# Fitting a minibinder to the loops of a PaaI family thioesterase

A surface made largely of loops poses an awkward chemical problem. Prolines and glycines offer little side chain to grip, and exposed backbone groups give up their water at a cost unless a new partner replaces it. Such is the site considered here, on a PaaI family thioesterase from Sphingomonas. The minibinder has 63 residues.

Target sequence: MILSPSGPRTEGPDEDGFYTTYFEGPSFNGTFGEIRSRVEGSVARVRIATGPGRANPLGALHGGFLLGFLDQAVFVGPATLGRLVMPNWAVTLNFATQFMAPGRADLPLDCVIEVVSETGKLLFLRGQMEQERQALLTFQATLRKIRLGG

Starting binder: MKPEDMSYEEFLKYIEERAPNATKEEAKELLKEMEAFAKKHRVAYFPKKLLALFFELTEKAKQ

Predicted complex (target, then binder):
């Protein structure tokens, strides 16, 4: 899983339109492995692998894993849409989420993200996580844009 | 070839070779190229090495 030769980077897109973002080194982000994403019309699909290490004791996807992935997906998704790329960065002002159904640890997990509105300083997002058409979690988020390096 | 059209490995090498001796104006230009590369490749995060070079060039551009 952790095979990145040079640290976090984004590559692609591949022939199916997917970019791959991955993080190297000892970080919380690195524990999530590769994150794949592509443009689908006006939204981004952000995808991550699952597995038993990301399940709760009953075998369903852990809610903490979903939220940890969401925390990264809200940056990867807008970047895939060309709306938030380095050196333009952001901090999260809020997340609001609603868990709707358990997830499966043997299927990929998708976060489908839309930029609803953008101002000079704010980015408003909404979307849902899903597996094979089953909605698992709906969310909205507000990010405050900042520019690294001044 | 425009720097933004390079692969990650090519672009990292391109910046690594130029950053240590960059003048203030060269640093500003390299920062613009890093921005264009990030936009083209949909980069949410600069990799560690490229991020370090970004901050180095940012300091040179302020001098």
């Amino acid at each position: 899983m952790i095979l990145s030769p040079s640290g976090p980077r984004t590559e692609g897109p591949d022939e199916d339109g997917f970019y791959t973002t991955y993080f190297e080194g000892p970080s919380f982000n690195g524990t999530f492995g590769e994150i794949r994403s592509r443009v689908e019309g006006s939204v981004a699909r952000v995808r991550i692998a699952t597995g038993p290490g990301r399940a709760n004791p009953l075998g369903a996807l852990h809610g903490g894993f979903l939220l940890g992935f969401l925390d990264q997906a809200v940056f990867v998704g807008p970047a895939t849409l060309g709306r938030l790329v380095m050196p333009n960065w952001a901090v999260t002002l809020n997340f609001a989420t609603q868990f709707m159904a358990p997830g499966r640890a043997d299927l990929p997990l998708d976060c489908v993200i839309e930029v609803v509105s953008e101002t000079g300083k704010l980015l408003f997002l909404r979307g849902q996580m899903e597996q094979e058409r089953q909605a698992l979690l709906t969310f909205q988020a507000t990010l405050r844009k900042i520019r690294l390096g001044g | 070839m425009k720097p933004e059209d390079m692969s990650y490995e090519e672009f990292l090498k391109y910046i690594e070779e130029r950053a240590p001796n960059a003048t203030k104006e060269e640093a500003k230009e390299l920062l613009k190229e890093m921005e264009a590369f990030a936009k083209k490749h949909r980069v949410a995060y600069f990799p560690k090495k490229l991020l370090a070079l970004f901050f180095e060039l940012t300091e040179k551009a302020k001098q």

All structures and changes in binding here are computed predictions, not measurements. Each trial mutates the best binder so far, called the parent sequence, and is compared with it.

## The binder's loop and third helix

Trial 1. The starting binder has no reliable pose, so no contacts can be assigned to its loop residue Y45 or to K49 in helix 3. Do Y45->L and K49->E compromise predicted binding?

Result: They don't; they strengthen it, and both are kept. L45 rests against target P8 and W89, while E49 finds no lasting partner. Leucine may fit this nonpolar patch better than tyrosine, though the charge reversal could also contribute.

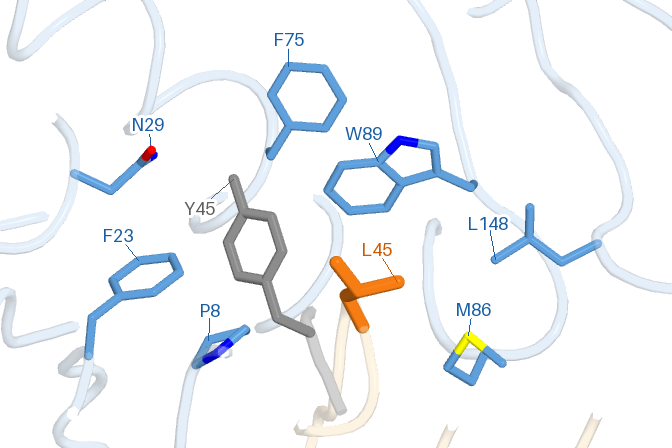
Y45->L near target P8, M86 and W89, with the old side chain gray, the new one orange and target residues blue. Only one of the repeated predictions is pictured each time, with dashes for its possible hydrogen bonds; some don't hold up in repeat predictions, and the text doesn't count them.

Trial 2. Binder T58, in helix 3, lies against target G149. What is the expected outcome of T58->S?

Result: Binding is likely improved, and S58 joins the parent sequence. Serine still meets G149, and binder K48 gains contact with target S4 and a backbone hydrogen bond to S6. Removing a methyl group may let the helix settle differently.

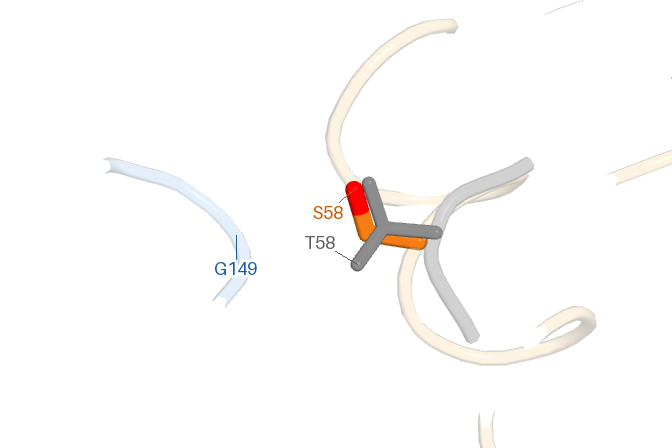
T58->S beside target G149.

## The binder's second helix and adjoining loop

Trial 3. Binder H41, in helix 2, only grazes target T10 and Y19. Does H41->R outperform the parent sequence?

Result: No, it is predicted to underperform and is dropped. Arginine makes the same glancing contacts. Binder Y8 gains a hydrogen bond to the target's T10 backbone, but binder P47 and L51 lose target R9 and P5, respectively, perhaps an unfavorable trade.

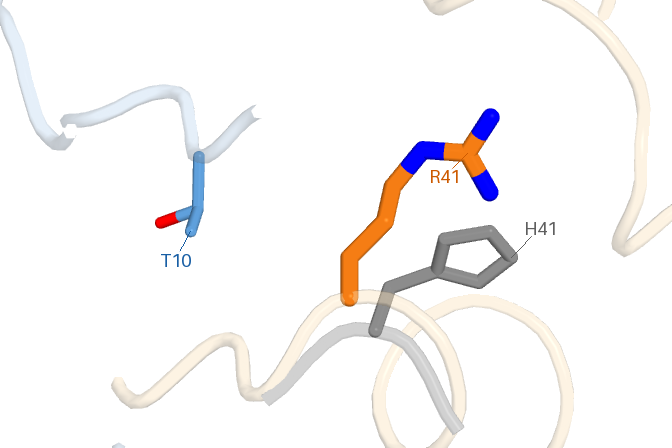
H41->R beside target T10.

Trial 4. Binder loop residue R42 lies against target Y19, T80 and G82, hydrogen bonding to Y19 and the T80 backbone. F55, in helix 3, covers target L148 and G149. Will R42->E with F55->L let the binder engage more strongly?

Result: No, far less strongly in the prediction, with no dependable pose. Glutamate cannot donate arginine's hydrogen bonds, and leucine offers less surface than phenylalanine. Either loss could be responsible.

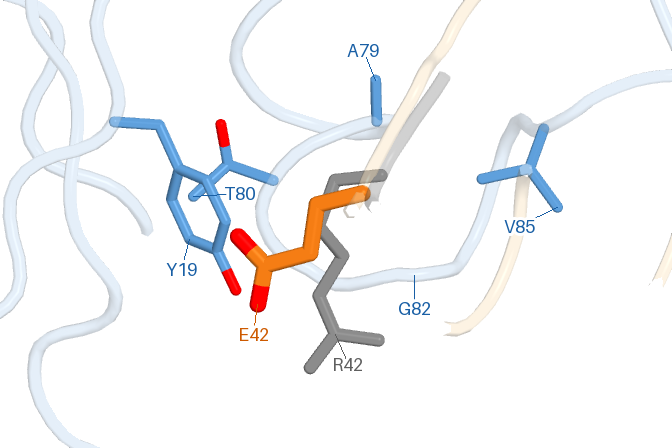
R42->E, laid onto the parent's pose, near target Y19, T80 and G82.

Trial 5. Binder L45 now touches target G7 and W89, and F55 meets target L148 and G149. Do L45->Y and F55->L compromise predicted binding?

Result: Yes, severely, and the pose becomes uncertain. Tyrosine at 45 again accompanies a poorly defined complex, but F55->L also appears in the previous trial, so the blame cannot be assigned.

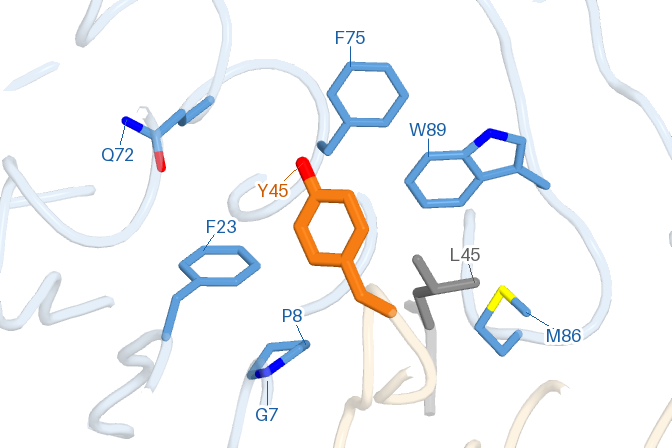
L45->Y near target G7, P8 and W89.

Trial 6. In binder helix 2, E35 leans on target P87, and H41 brushes target T10 and Y19. What is the expected outcome of E35->M with H41->D?

Result: Binding is likely much impaired, with no clear placement. Aspartate could be repelled by the target's nearby E11, but the modest original contacts do not explain so large a loss.

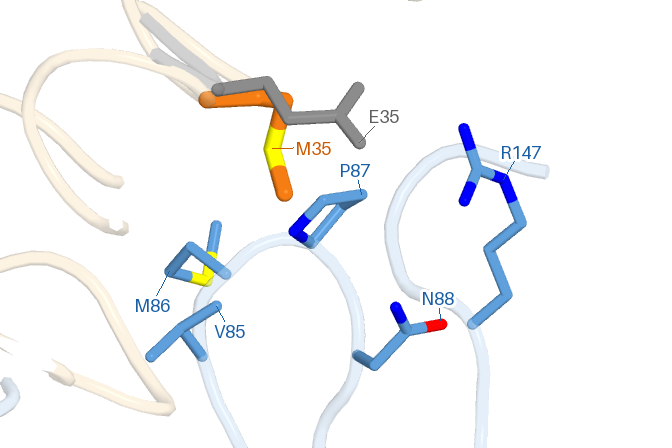
E35->M, laid onto the parent's pose, near target M86, P87 and N88.

Trial 7. Binder R42 hydrogen bonds to target Y19 and the T80 backbone, while its loop neighbor A44 touches target W89. Does R42->N with A44->P outperform the parent sequence?

Result: No, it is predicted to fall far behind, without a settled pose. Asparagine lacks arginine's reach, and proline removes a backbone NH while restricting the loop's shape. Either might unseat the loop.

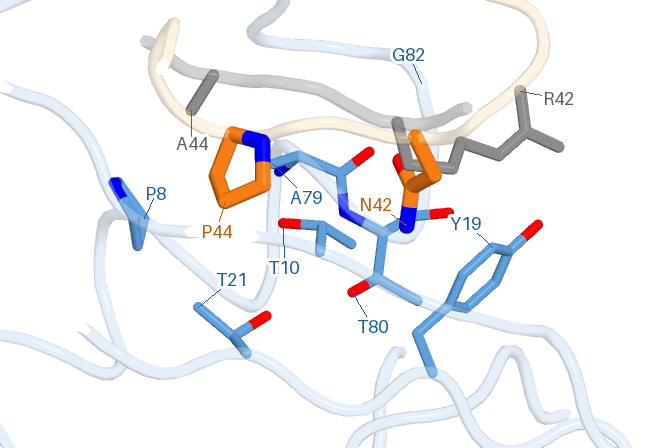
R42->N and A44->P, laid onto the parent's pose, near target P8, Y19 and T80.

## Contacts with the target's two ends

Trial 8. Binder F55 sits against L148 and G149 in the target's C-terminal tail. Will F55->E alone let the binder engage more strongly?

Result: No, predicted binding is far weaker and the model cannot place the binder reliably. This isolates position 55. A carboxylate is costly to strip of water and probably makes a poor substitute for a ring against leucine.

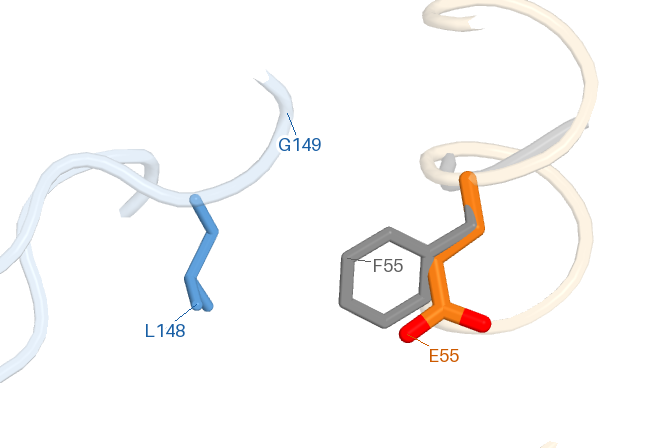
F55->E beside target L148 and G149.

Trial 9. Binder L45 contacts target G7 and W89, and L51, in helix 3, contacts target P5 and M86. Do L45->N and L51->I compromise predicted binding?

Result: Yes, greatly, and no trustworthy pose remains. Asparagine brings a polar amide to a nonpolar patch, while isoleucine branches closer to the helix backbone. Both are plausible causes.

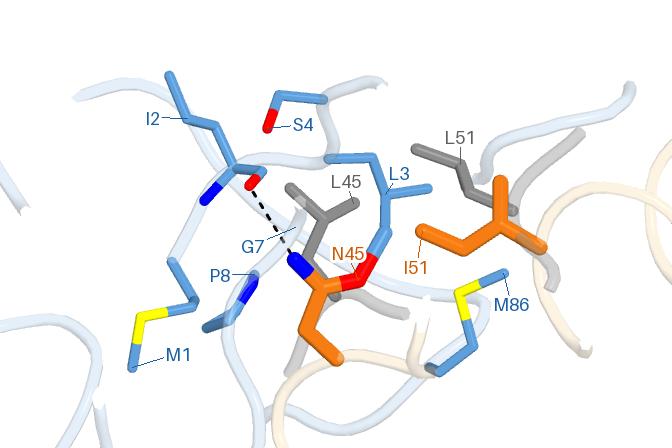
L45->N and L51->I near target G7, P8 and M86.

Trial 10. Binder L45 lies against target G7 and W89, whereas K62, at the end of helix 3, just reaches target G149 and G150. What is the expected outcome of L45->E with K62->R?

Result: Binding is likely much impaired, and the placement is unresolved. Since arginine preserves the charge at a peripheral position, glutamate beside W89 is the stronger suspect, though it is not tested alone.

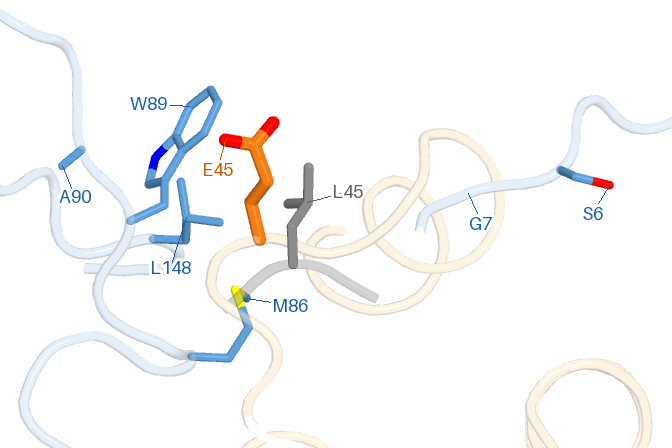
L45->E near target G7, M86 and W89.

## The binder's first and second helices

Trial 11. Binder F11, in helix 1, has no persistent target contact. In helix 2, K39 skims target V85, and H41 skims target T10 and Y19. Does the combination of F11->L, K39->W and H41->R outperform the parent sequence?

Result: Yes, by a large predicted margin, and all three are carried forward. W39 covers target G82 and V85, R41 lies on target T10 and forms a salt bridge with E11, and L11 still has no regular partner.

Elsewhere, binder Y8 meets target E11 and hydrogen bonds to the T10 backbone, and binder E9 hydrogen bonds to target S4. Binder A38 leaves target M86, L45 leaves target G7, and F46 loses its backbone hydrogen bond to G7.

The broad indole and the new charge pair may outweigh these losses. H41->R alone is unfavorable in trial 3, so any benefit it brings seems to depend on its companions.

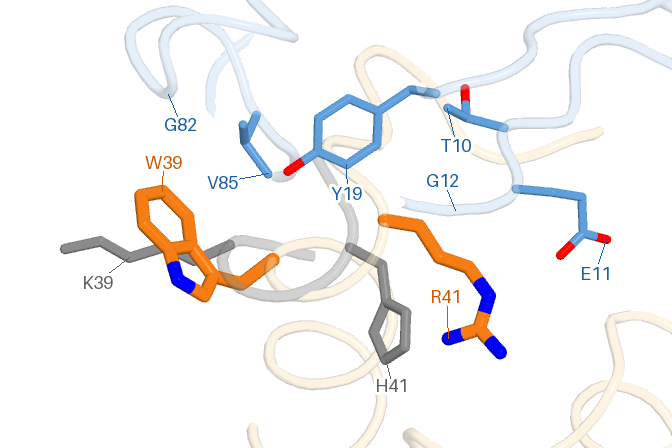
H41->R and K39->W near target T10, E11, G82 and V85.

Trial 12. Binder L12, in helix 1, touches target P5. In helix 3, F54 lies across target M86 and P87, and K62 grazes target G149 and G150. Will L12->V, F54->L and K62->L let the binder engage more strongly?

Result: No, far less strongly according to the model, which finds no convincing pose. Smaller side chains at 12 and 54 may leave gaps against the target's prolines, but the three effects cannot be separated.

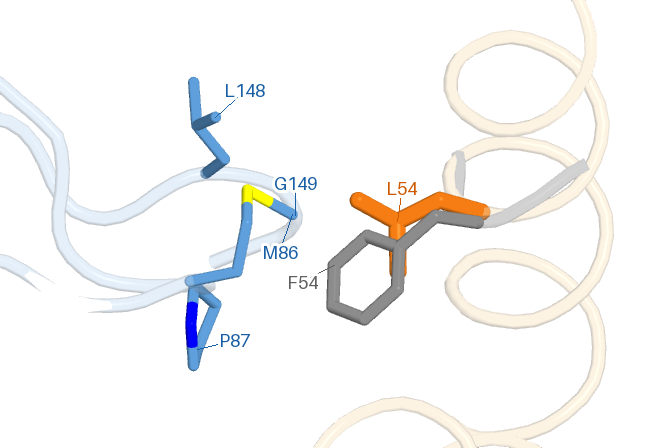
F54->L, laid onto the parent's pose, near target M86 and P87.

## Around the target's M86 and P87

Trial 13. Binder loop residue F46 contacts target M86, F54 contacts target M86 and P87, and S58 contacts target G149. Do F46->W, F54->L and S58->T compromise predicted binding?

Result: Yes, badly, leaving the pose in doubt. Tryptophan may crowd M86, leucine removes a flat ring, and threonine reverses the favorable mutation of trial 2. F54->L features in another large loss, but again with company.

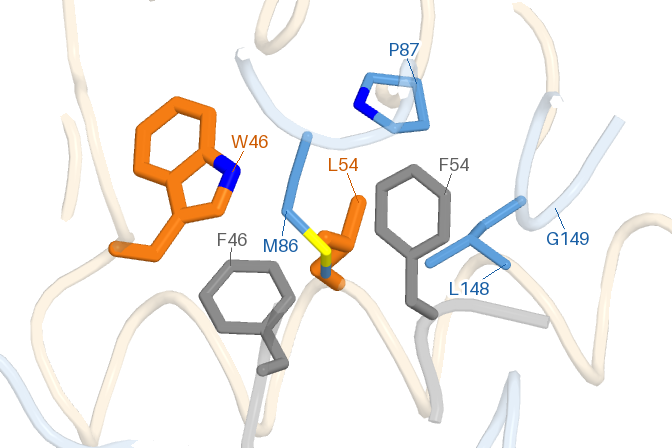
F54->L and F46->W near target M86 and P87.

Trial 14. Binder L12 rests on target P5, and L51 on target M86. What is the expected outcome of L12->F with L51->M?

Result: Binding is likely comparable, and the parent sequence stands. F12 keeps P5 and adds target L3, while M51 keeps M86. Binder P47 also reaches target S6, and F54 reaches target L148. Both replacements preserve nonpolar bulk, which may explain the tolerance, yet the extra contacts bring no clear gain.

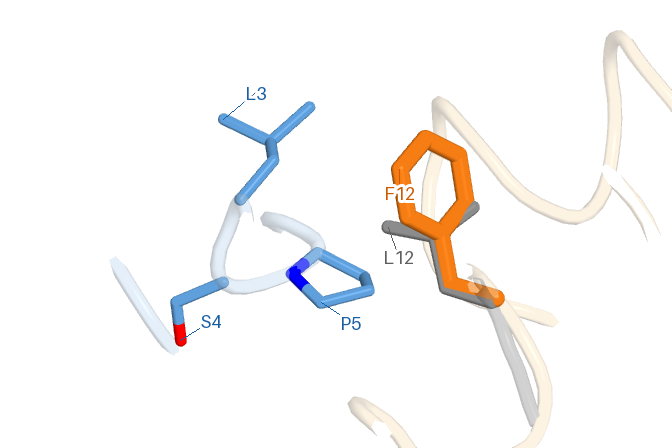
L12->F beside target L3, S4 and P5.

## The binder's third helix and preceding loop

Trial 15. Binder E49 now lies against target P5 and hydrogen bonds to the S6 backbone, while F55 covers target L148 and G149. Does E49->Y with F55->W outperform the parent sequence?

Result: No, it is predicted to do far worse, with no secure placement. Tyrosine may be unable to reproduce glutamate's hydrogen bond, or tryptophan may be too large beside the target's tail.

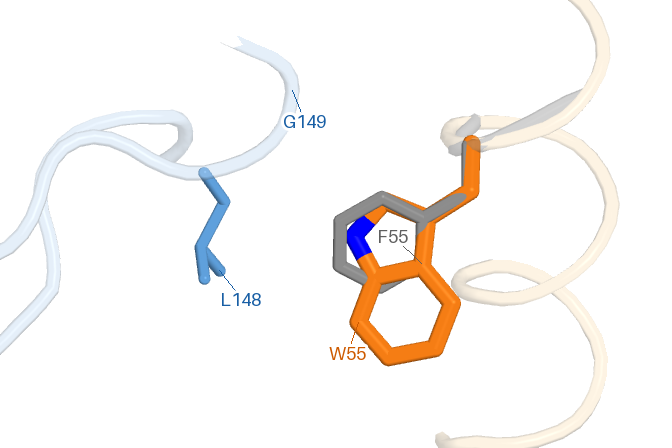
F55->W, laid onto the parent's pose, beside target L148 and G149.

Trial 16. Binder R42 contacts target Y19, A79 and T80, hydrogen bonding to the T80 backbone. V43 makes a backbone-to-backbone hydrogen bond with target M86, which F46 also touches. Will R42->T, V43->W and F46->V let the binder engage more strongly?

Result: No, predicted engagement is far weaker and the pose is unreliable. Shortening 42 and 46 probably sacrifices contacts, and a bulky ring at 43 could disturb the backbone pairing.

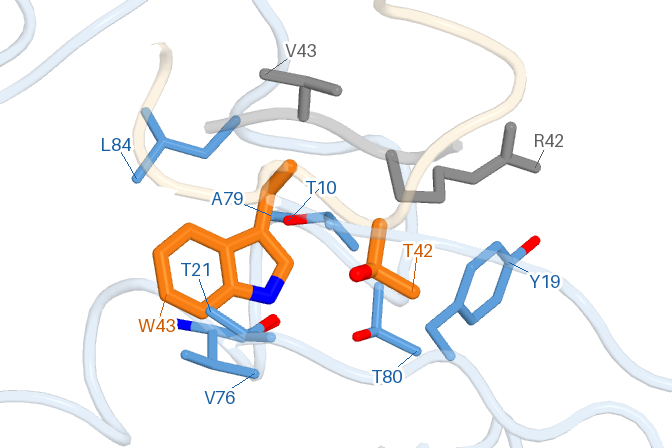
R42->T and V43->W, laid onto the parent's pose, near target Y19, A79 and T80.

Trial 17. Binder K40, in helix 2, lightly touches target G12, P13 and Y19, and L45 sits against target P8 and W89. Do K40->E and L45->W compromise predicted binding?

Result: Yes, heavily. W45 keeps P8 and W89 and extends to target T21, F23, Q72, F75 and V76, while E40 still brushes G12 and Y19. Binder A38 gains target M86 and F54 gains L148, but binder A44, P47 and L51 lose target W89, G7 and M86, respectively. The large ring may displace its neighbors, or E40 may be unwelcome near target E11. A longer reach does not guarantee a better fit.

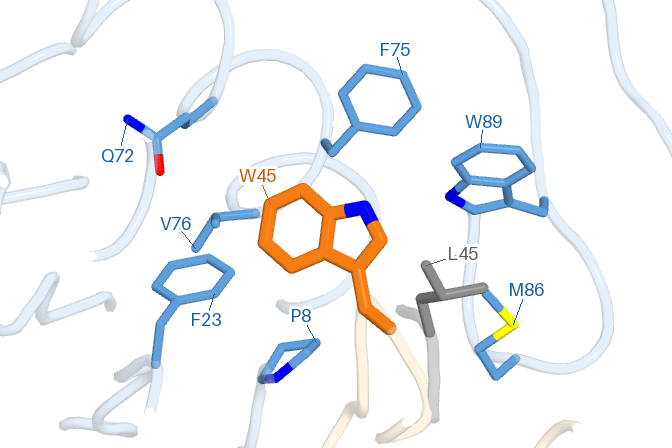
L45->W among target P8, F23, Q72, F75, V76 and W89.

Trial 18. Binder F54 lies across target M86 and P87. What is the expected outcome of F54->Y?

Result: Binding is likely comparable, so F54 stays. Tyrosine makes the same contacts, suggesting that the ring does the work and the hydroxyl adds little.

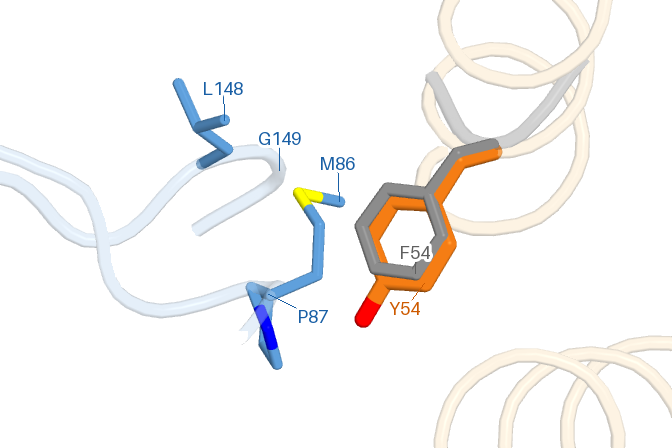
F54->Y beside target M86 and P87.

## What this target wants from a binder

The best design comes from trial 11 and carries F11->L, K39->W, H41->R, Y45->L, K49->E and T58->S. Its modelled interface is confident, and its predicted binding is far better than the starting binder's.

Final binder: MKPEDMSYEELLKYIEERAPNATKEEAKELLKEMEAFAWKRRVALFPKELLALFFELSEKAKQ

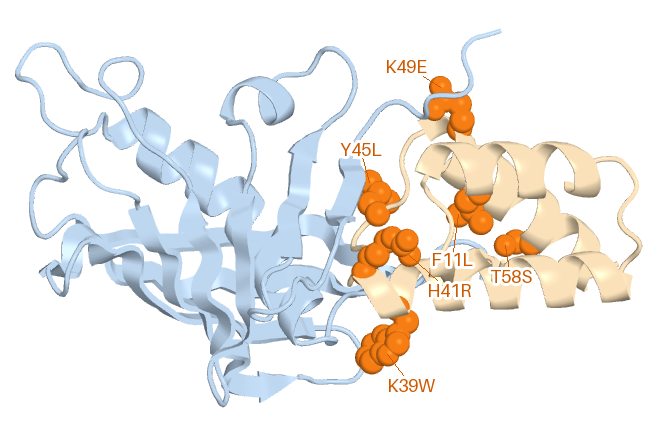
The final complex, with the target pale blue, the binder pale orange and side chains that differ from the start as orange spheres.

The predictions favor nonpolar side chains of suitable size. Binder L45 and A44 meet target W89, while F46, L51 and F54 gather around target M86. Phenylalanine or tyrosine serves at 54. F55 covers target L148, with a small serine at 58 beside target G149. On other parts of the site, binder W39 covers target V85 and L12 meets target P5.

They also favor polar partners for the target's backbone: binder R42 for T80, V43's main chain for M86, E49 and K48's main chain for S6, and Y8 for T10. Binder E9 and R41 add salt bridges to target R9 and E11, although arginine at 41 is favored only alongside L11 and W39.

The clearest thing to avoid is glutamate at binder position 55. Shorter residues at 42, polar or aromatic residues at 45, and leucine at 54 or 55 also accompany large predicted losses, but always with other mutations, so those warnings are less certain.